The target is an NmrA-like domain-containing protein from Dothideomycetes incertae sedis.

Target sequence: MISTVSGPPQLALIKASVNAGVRRFAPAEFEGPPSLRQNNDPLDRGRASALAYLQHYRSYFEATTVFVCGVLYERFQPGGLAAGRLGSSTGVGQEGHYILDLRYMTAQVPAYDSANNPSYVCMTAAQDAARLVVAALDMPTWPAEFRMCGERLKVYDLVSIARSVRGREFYTEPTVESAQTLKYKASLASTQAEQLRLHNLAATADGQHDFADANLNSFFPHIRMTRFRDWLAAAWAGVP

Starting nanobody, numbered sequentially along the chain: EVQLVESGGGLVQAGGSLRLSCVASGIDFFKSYFAWYRQPPGNERDWVATIGLRSTYYADSVKGRFTVSRDNAKNTLYLQMNSLEPEDTATYYCWDMLNDIWGQGTLVTVSS

Co-folded model of the target and the binder:
Amino acid sequence: MISTVSGPPQLALIKASVNAGVRRFAPAEFEGPPSLRQNNDPLDRGRASALAYLQHYRSYFEATTVFVCGVLYERFQPGGLAAGRLGSSTGVGQEGHYILDLRYMTAQVPAYDSANNPSYVCMTAAQDAARLVVAALDMPTWPAEFRMCGERLKVYDLVSIARSVRGREFYTEPTVESAQTLKYKASLASTQAEQLRLHNLAATADGQHDFADANLNSFFPHIRMTRFRDWLAAAWAGVP
Amino acid sequence: EVQLVESGGGLVQAGGSLRLSCVASGIDFFKSYFAWYRQPPGNERDWVATIGLRSTYYADSVKGRFTVSRDNAKNTLYLQMNSLEPEDTATYYCWDMLNDIWGQGTLVTVSS
Repeated sequence: MISTVSGPPQLALIKASVNAGVRRFAPAEFEGPPSLRQNNDPLDRGRASALAYLQHYRSYFEATTVFVCGVLYERFQPGGLAAGRLGSSTGVGQEGHYILDLRYMTAQVPAYDSANNPSYVCMTAAQDAARLVVAALDMPTWPAEFRMCGERLKVYDLVSIARSVRGREFYTEPTVESAQTLKYKASLASTQAEQLRLHNLAATADGQHDFADANLNSFFPHIRMTRFRDWLAAAWAGVP
Repeated sequence: EVQLVESGGGLVQAGGSLRLSCVASGIDFFKSYFAWYRQPPGNERDWVATIGLRSTYYADSVKGRFTVSRDNAKNTLYLQMNSLEPEDTATYYCWDMLNDIWGQGTLVTVSS
């Protein structure tokens, strides 16, 4: 079973899978390693509880794993995650809400971590992630964590990629942020939606979406990963 | 402990064939996931072939010429290499991907 639900329905699905004799289970995919999440993380959406349930039933399942796919490229497409029917019902994946607004050429860039080092992000195209997940079914035994990465990028380099793909300058100077500044701005946000958006940027700045080992890529080297620049160019082709 | 031992390498003329073997010990062979890699002289290791539960996968450079297989009763992984070319000259390694264990390698030399 490869789950696409989160929160309390995920917990019910795990219990039902045990009762129905399902022997292999993976919860809904993660944008970063679960070990990087904090208790009561507003971005968690019930994933910590799901992992605890899977650990409780560990001897029952023949295989369990977590798929870590990085940030989806589709956050940057026209229409955002919703255009591809991706993401949760929370609405957090709207066009222009994560780092770059490619339609209006503005940017809020989580460029530095809490130690003032440049931030990196692992990102993957949803279609490439799906190919790697399906390929993982061919493995007789699953490691505790499958990590995949289409491309690891310095977060600030997204600015130059956006400029090149759109062929135009930013409307205003891109805002360069640190994790500390983003957390402060999140504490002042007047809506929950804006607070979650800024927390997601702060998570990227602090490396919660950065990981060095993409083991799943190594297991299936014949699956060619799409580079972000090429994907983004295709997604915005013919868009004014 | 987990060990992988490659054998079957040697000198062969272009157009010839070789069959490499990789014998595994200290593991549940049926539950592991295996690949062949090769390292040409002075170069990095390149992926050659992978064998899963249901499917085999090949690098474009060897597709149609090489066949990977396994014998679970003998704990042995095979690489059948046909229509060999001088560019196939390399040390060939097997890799247990689940346990991250490499064999010592077996040298294949293809003369023109």

All structures and outcomes here come from computational predictions of the binding interface, and none was measured.

## Variant 1: M97Y

When M97Y was introduced into the starting nanobody, predicted binding was weakened. In CDR3, M97 had rested against the target's F219. The variant could not be placed with confidence, so its contacts are unknown, but a rigid tyrosine ring may have been too bulky for that spot. The starting design remained the current lead.

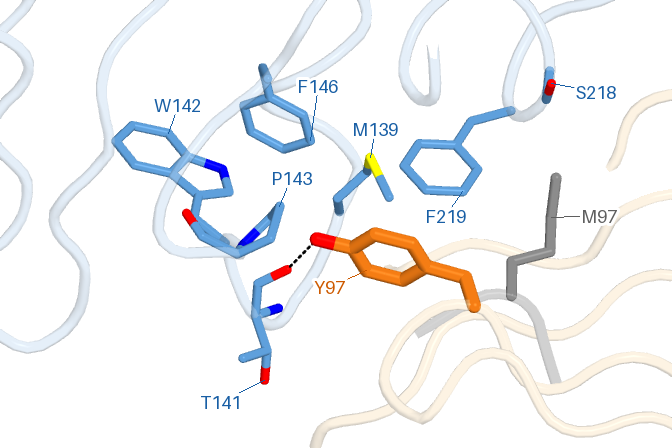
M97Y near the target's S218 and F219, with the old side chain in gray, the new one in orange and target residues in blue. In every panel, a dashed line is a polar contact in that particular model; the text follows the consensus of the predictions, so the two can differ.

## Variant 2: K31R and Y57R

Here K31R and Y57R lowered predicted binding sharply. K31, in CDR1, had hydrogen-bonded to the target's T141 through its backbone. Y57, in CDR2, had hydrogen-bonded to the target's D138 while lying against F220 and H222. No reliable pose emerged. Arginine can pair with aspartate, but it may have been a poor substitute for the ring's packing. Both mutations were dropped.

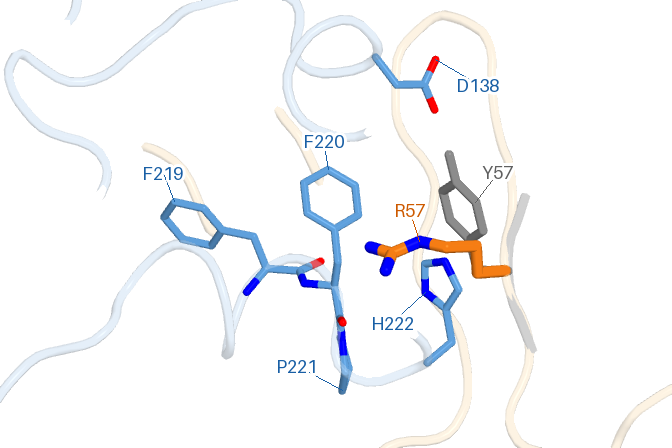
Y57R laid onto the earlier design's pose, near the target's D138, F220 and H222.

## Variant 3: G52R

For this binder, G52R was predicted to be roughly binding-neutral. The CDR2 glycine had only grazed the target's D138, whereas arginine hydrogen-bonded to the backbone of F219 and leaned on F220.

The pose also shifted. The nanobody's Y37 and T50 gained hydrogen bonds to the target's S218, and its E44 formed a salt bridge with R152. In exchange, K31 lost its bond to the target's T141, W47 left H222, and L53 lost its backbone-to-backbone bond with D138. Gains and losses apparently cancelled, and G52R was not kept.

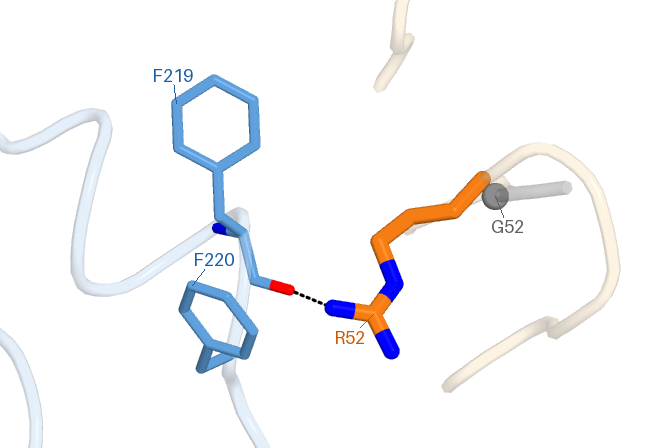
G52R beside the target's F219 and F220, with the old binder laid onto the new pose.

## Variant 4: Y33F and T50Y

Following Y33F and T50Y, predicted binding was greatly reduced. Y33, in CDR1, had nestled against the target's nonpolar M139, P140, F219 and F220, while T50, in CDR2, only brushed F219. Removing one hydroxyl and adding a large ring nearby left no dependable pose. Crowding was a possible cause, though neither mutation was tested alone. The current lead was unchanged.

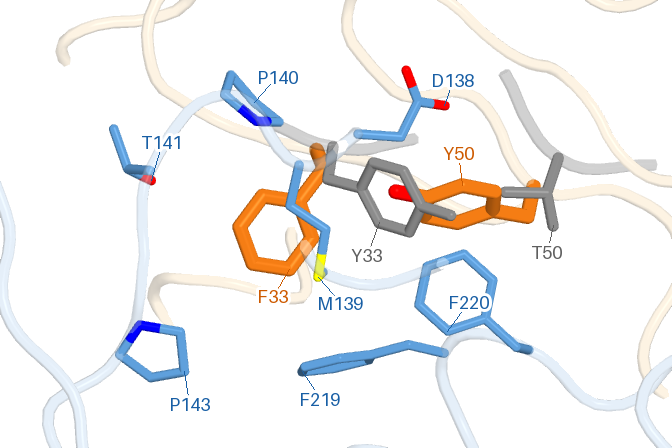
Y33F and T50Y near the target's M139, P140, F219 and F220.

## Variant 5: F30R

The call for F30R was that predicted binding stayed about flat. Phenylalanine and arginine alike made only glancing contact with the target's P140, which suggests that this CDR1 position contributed little direct packing. F30 stayed.

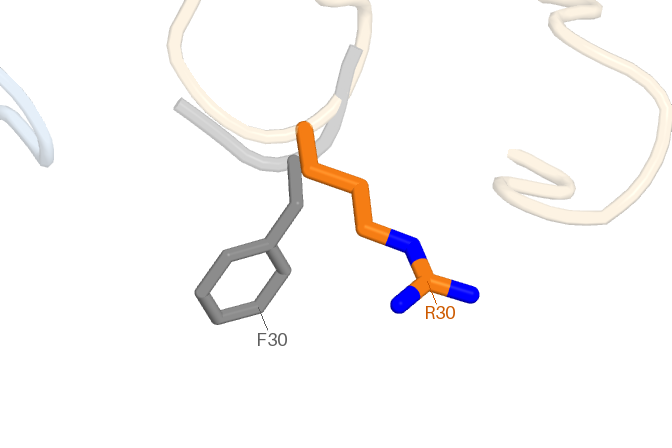
F30R, with no target residue close enough to be drawn.

## Variant 6: F30S and Y33L

When F30S and Y33L were introduced into the current lead, predicted binding was much weaker. Both shrank CDR1 side chains, one at the fringe near the target's P140 and one against the patch around M139 and F219. With no trustworthy pose, the contacts could not show which mattered. Neither was carried forward.

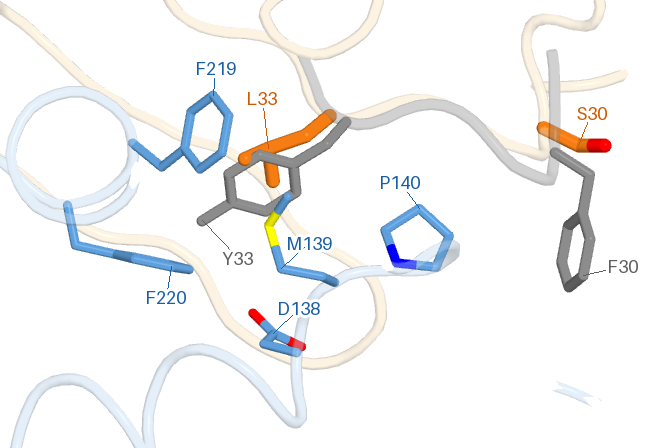
F30S and Y33L near the target's M139, P140, F219 and F220.

## Variant 7: R54K and Y57W

Here R54K and Y57W lowered predicted binding, and the pose was uncertain. In CDR2, R54 had bonded to the target's D138 through its backbone, which lysine could in principle also do. Tryptophan kept position 57 aromatic but lacked the hydroxyl that Y57 had offered D138. That loss, or the wider ring, may have been costly. The pair was discarded.

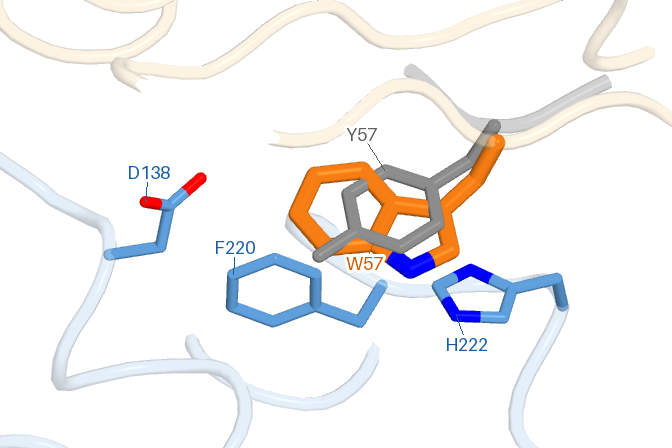
Y57W beside the target's D138, F220 and H222.

## Variant 8: S55Y and L98F

For this binder, S55Y and L98F helped predicted binding. In CDR2, Y55 kept the serine's backbone hydrogen bond to the target's D138 and added packing against that residue. In CDR3, L98 had touched the target's T141, and F98 reached P143 as well. Aromatic rings sit well against proline, and either larger side chain could have helped by covering more surface. This variant became the current lead.

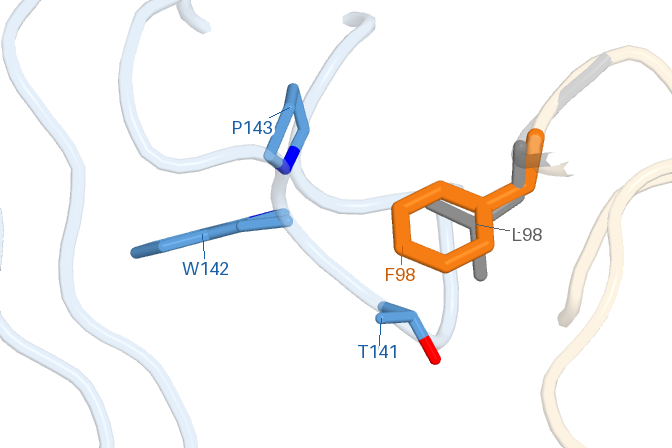
L98F beside the target's T141, W142 and P143.

## Variant 9: M97A

Following M97A, predicted binding was enhanced. Alanine still touched the target's F219, and the nanobody's W95 now packed against it too. Together with the M97Y result, this suggested that space at position 97 was tight and that a small side chain let CDR3 settle closer. M97A joined the current lead.

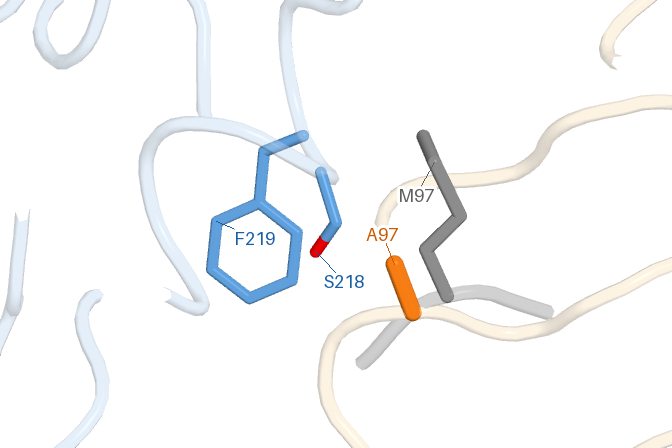
M97A beside the target's S218 and F219.

## Variant 10: F30S and F98L

For F30S with F98L, the call was a steep fall in predicted binding. Returning to leucine at 98 kept the contact with the target's T141 but gave up P143, while S30 skimmed P140 much as F30 had. The lost proline contact was the visible change. However, both variants containing F30S fared badly, so serine may also have unsettled CDR1. The current lead stood.

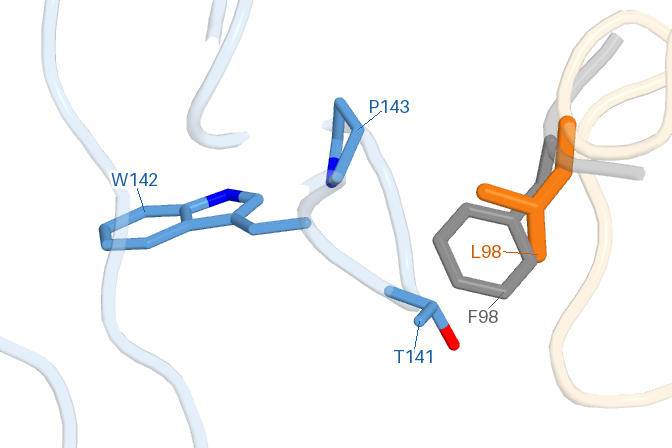
F98L beside the target's T141, W142 and P143.

## Variant 11: L53Y and R54S

When L53Y and R54S were introduced into the current lead, predicted binding was severely weakened. Both CDR2 residues had gripped the target's D138 through backbone hydrogen bonds, and L53 had also lain against D138, M139 and P140. The variant had no convincing pose. Side chains influence how a loop sits, so either swap may have disturbed those backbone bonds. Neither was kept.

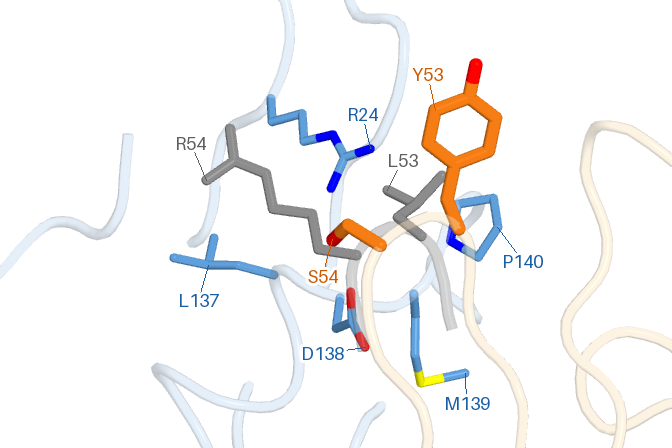
L53Y and R54S laid onto the earlier design's pose, near the target's D138, M139 and P140.

## Variant 12: Y33L and W95M

Here Y33L and W95M raised predicted binding. L33 kept the tyrosine's packing on the target's M139, P140 and F219, but lost F220 and a hydrogen bond that Y33 had by then formed with the F219 backbone. In CDR3, W95 had touched the target's S218 and F219, whereas M95 made no consistent contact.

Elsewhere, the nanobody's Y57 gained packing on the target's D138, and F98 on M139. Removing bulky rings may have let these neighbors move in. Y33L had fared poorly alongside F30S in the starting design, so its effect could not be judged apart from its company. Both mutations entered the current lead.

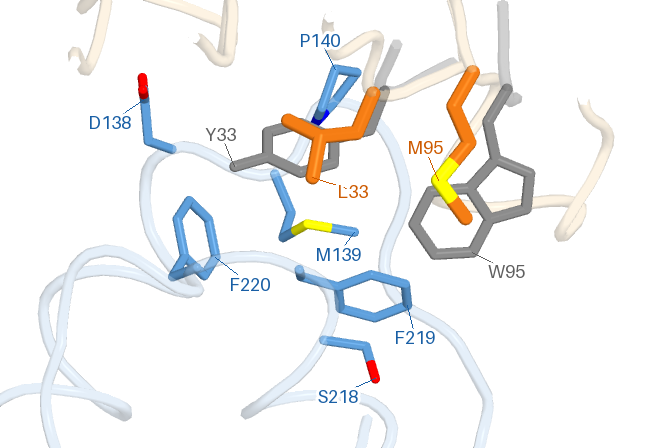
Y33L and W95M near the target's M139, P140, S218 and F219.

## Variant 13: K31E and L33M

For this binder, K31E and L33M strongly hindered predicted binding. E31 kept the backbone bond to the target's T141, and M33 held on to M139 and F219 while trading P140 for F220. The nanobody's A97 lost the target's F219, however, and F98 lost M139. The longer methionine may have displaced CDR3, or the charge reversal may have been unwelcome near the target's acidic D138. Both were dropped.

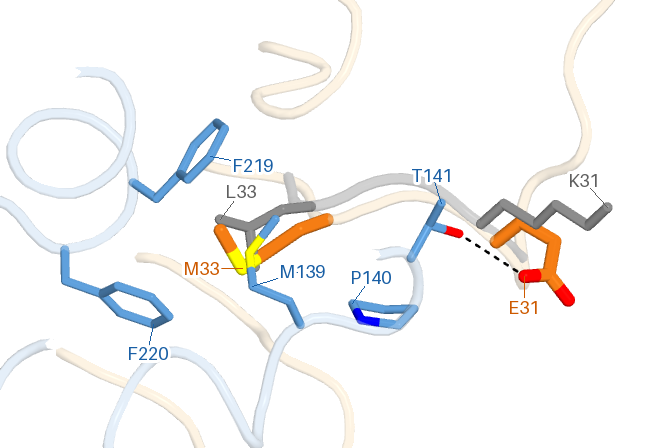
K31E and L33M near the target's M139, P140, T141, F219 and F220.

## Variant 14: L53W and Y57T

Following L53W and Y57T, predicted binding was markedly reduced, and no pose was credible. L53 and Y57 had both bonded to and packed against the target's D138, with Y57 also covering F220 and H222. Tryptophan may have crowded the loop, while threonine was probably too short to do the tyrosine's work. The current lead was retained.

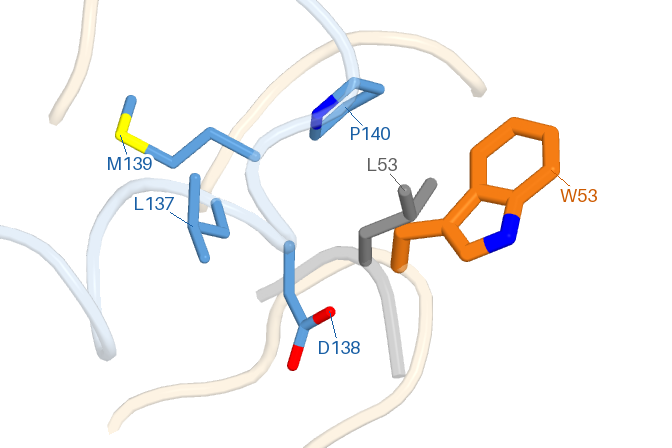
L53W near the target's L137, D138, M139 and P140.

## The final design

Variant 12 was the best overall, carrying Y33L, S55Y, W95M, M97A and L98F. Its predicted binding was far better than the starting nanobody's, and its interface was modelled with confidence.

Final sequence: EVQLVESGGGLVQAGGSLRLSCVASGIDFFKSLFAWYRQPPGNERDWVATIGLRYTYYADSVKGRFTVSRDNAKNTLYLQMNSLEPEDTATYYCMDAFNDIWGQGTLVTVSS

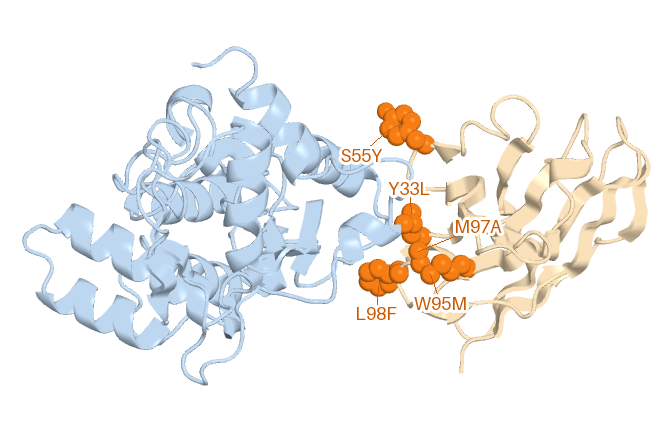
The final complex, with the target in pale blue, the binder in pale orange and side chains that differ from the start as orange spheres.

## What this target wants

The predictions favor a CDR2 that surrounds the target's D138 with backbone hydrogen bonds from L53, R54 and Y55. The nanobody's Y57 adds a side-chain bond to D138 and a ring against F220 and H222. Every variant that replaced L53, R54 or Y57 did worse, although each carried a second mutation.

On the target's nonpolar patch, the models favor fit over bulk: leucine at binder position 33 against M139, P140 and F219, paired with methionine at 95, and a small alanine at 97 against F219. A ring suits position 98, where it spans the target's M139, T141 and P143. The nanobody's K31 holds T141 through its backbone, and framework W47 covers P221 and H222.

The predictions argue against large rings at binder positions 53 and 97 and, more tentatively, against tyrosine at 50, serine at 30 or the K31E and L33M pair. Extra polar contacts brought no predicted gain when they came with a shifted pose that sacrificed existing backbone bonds.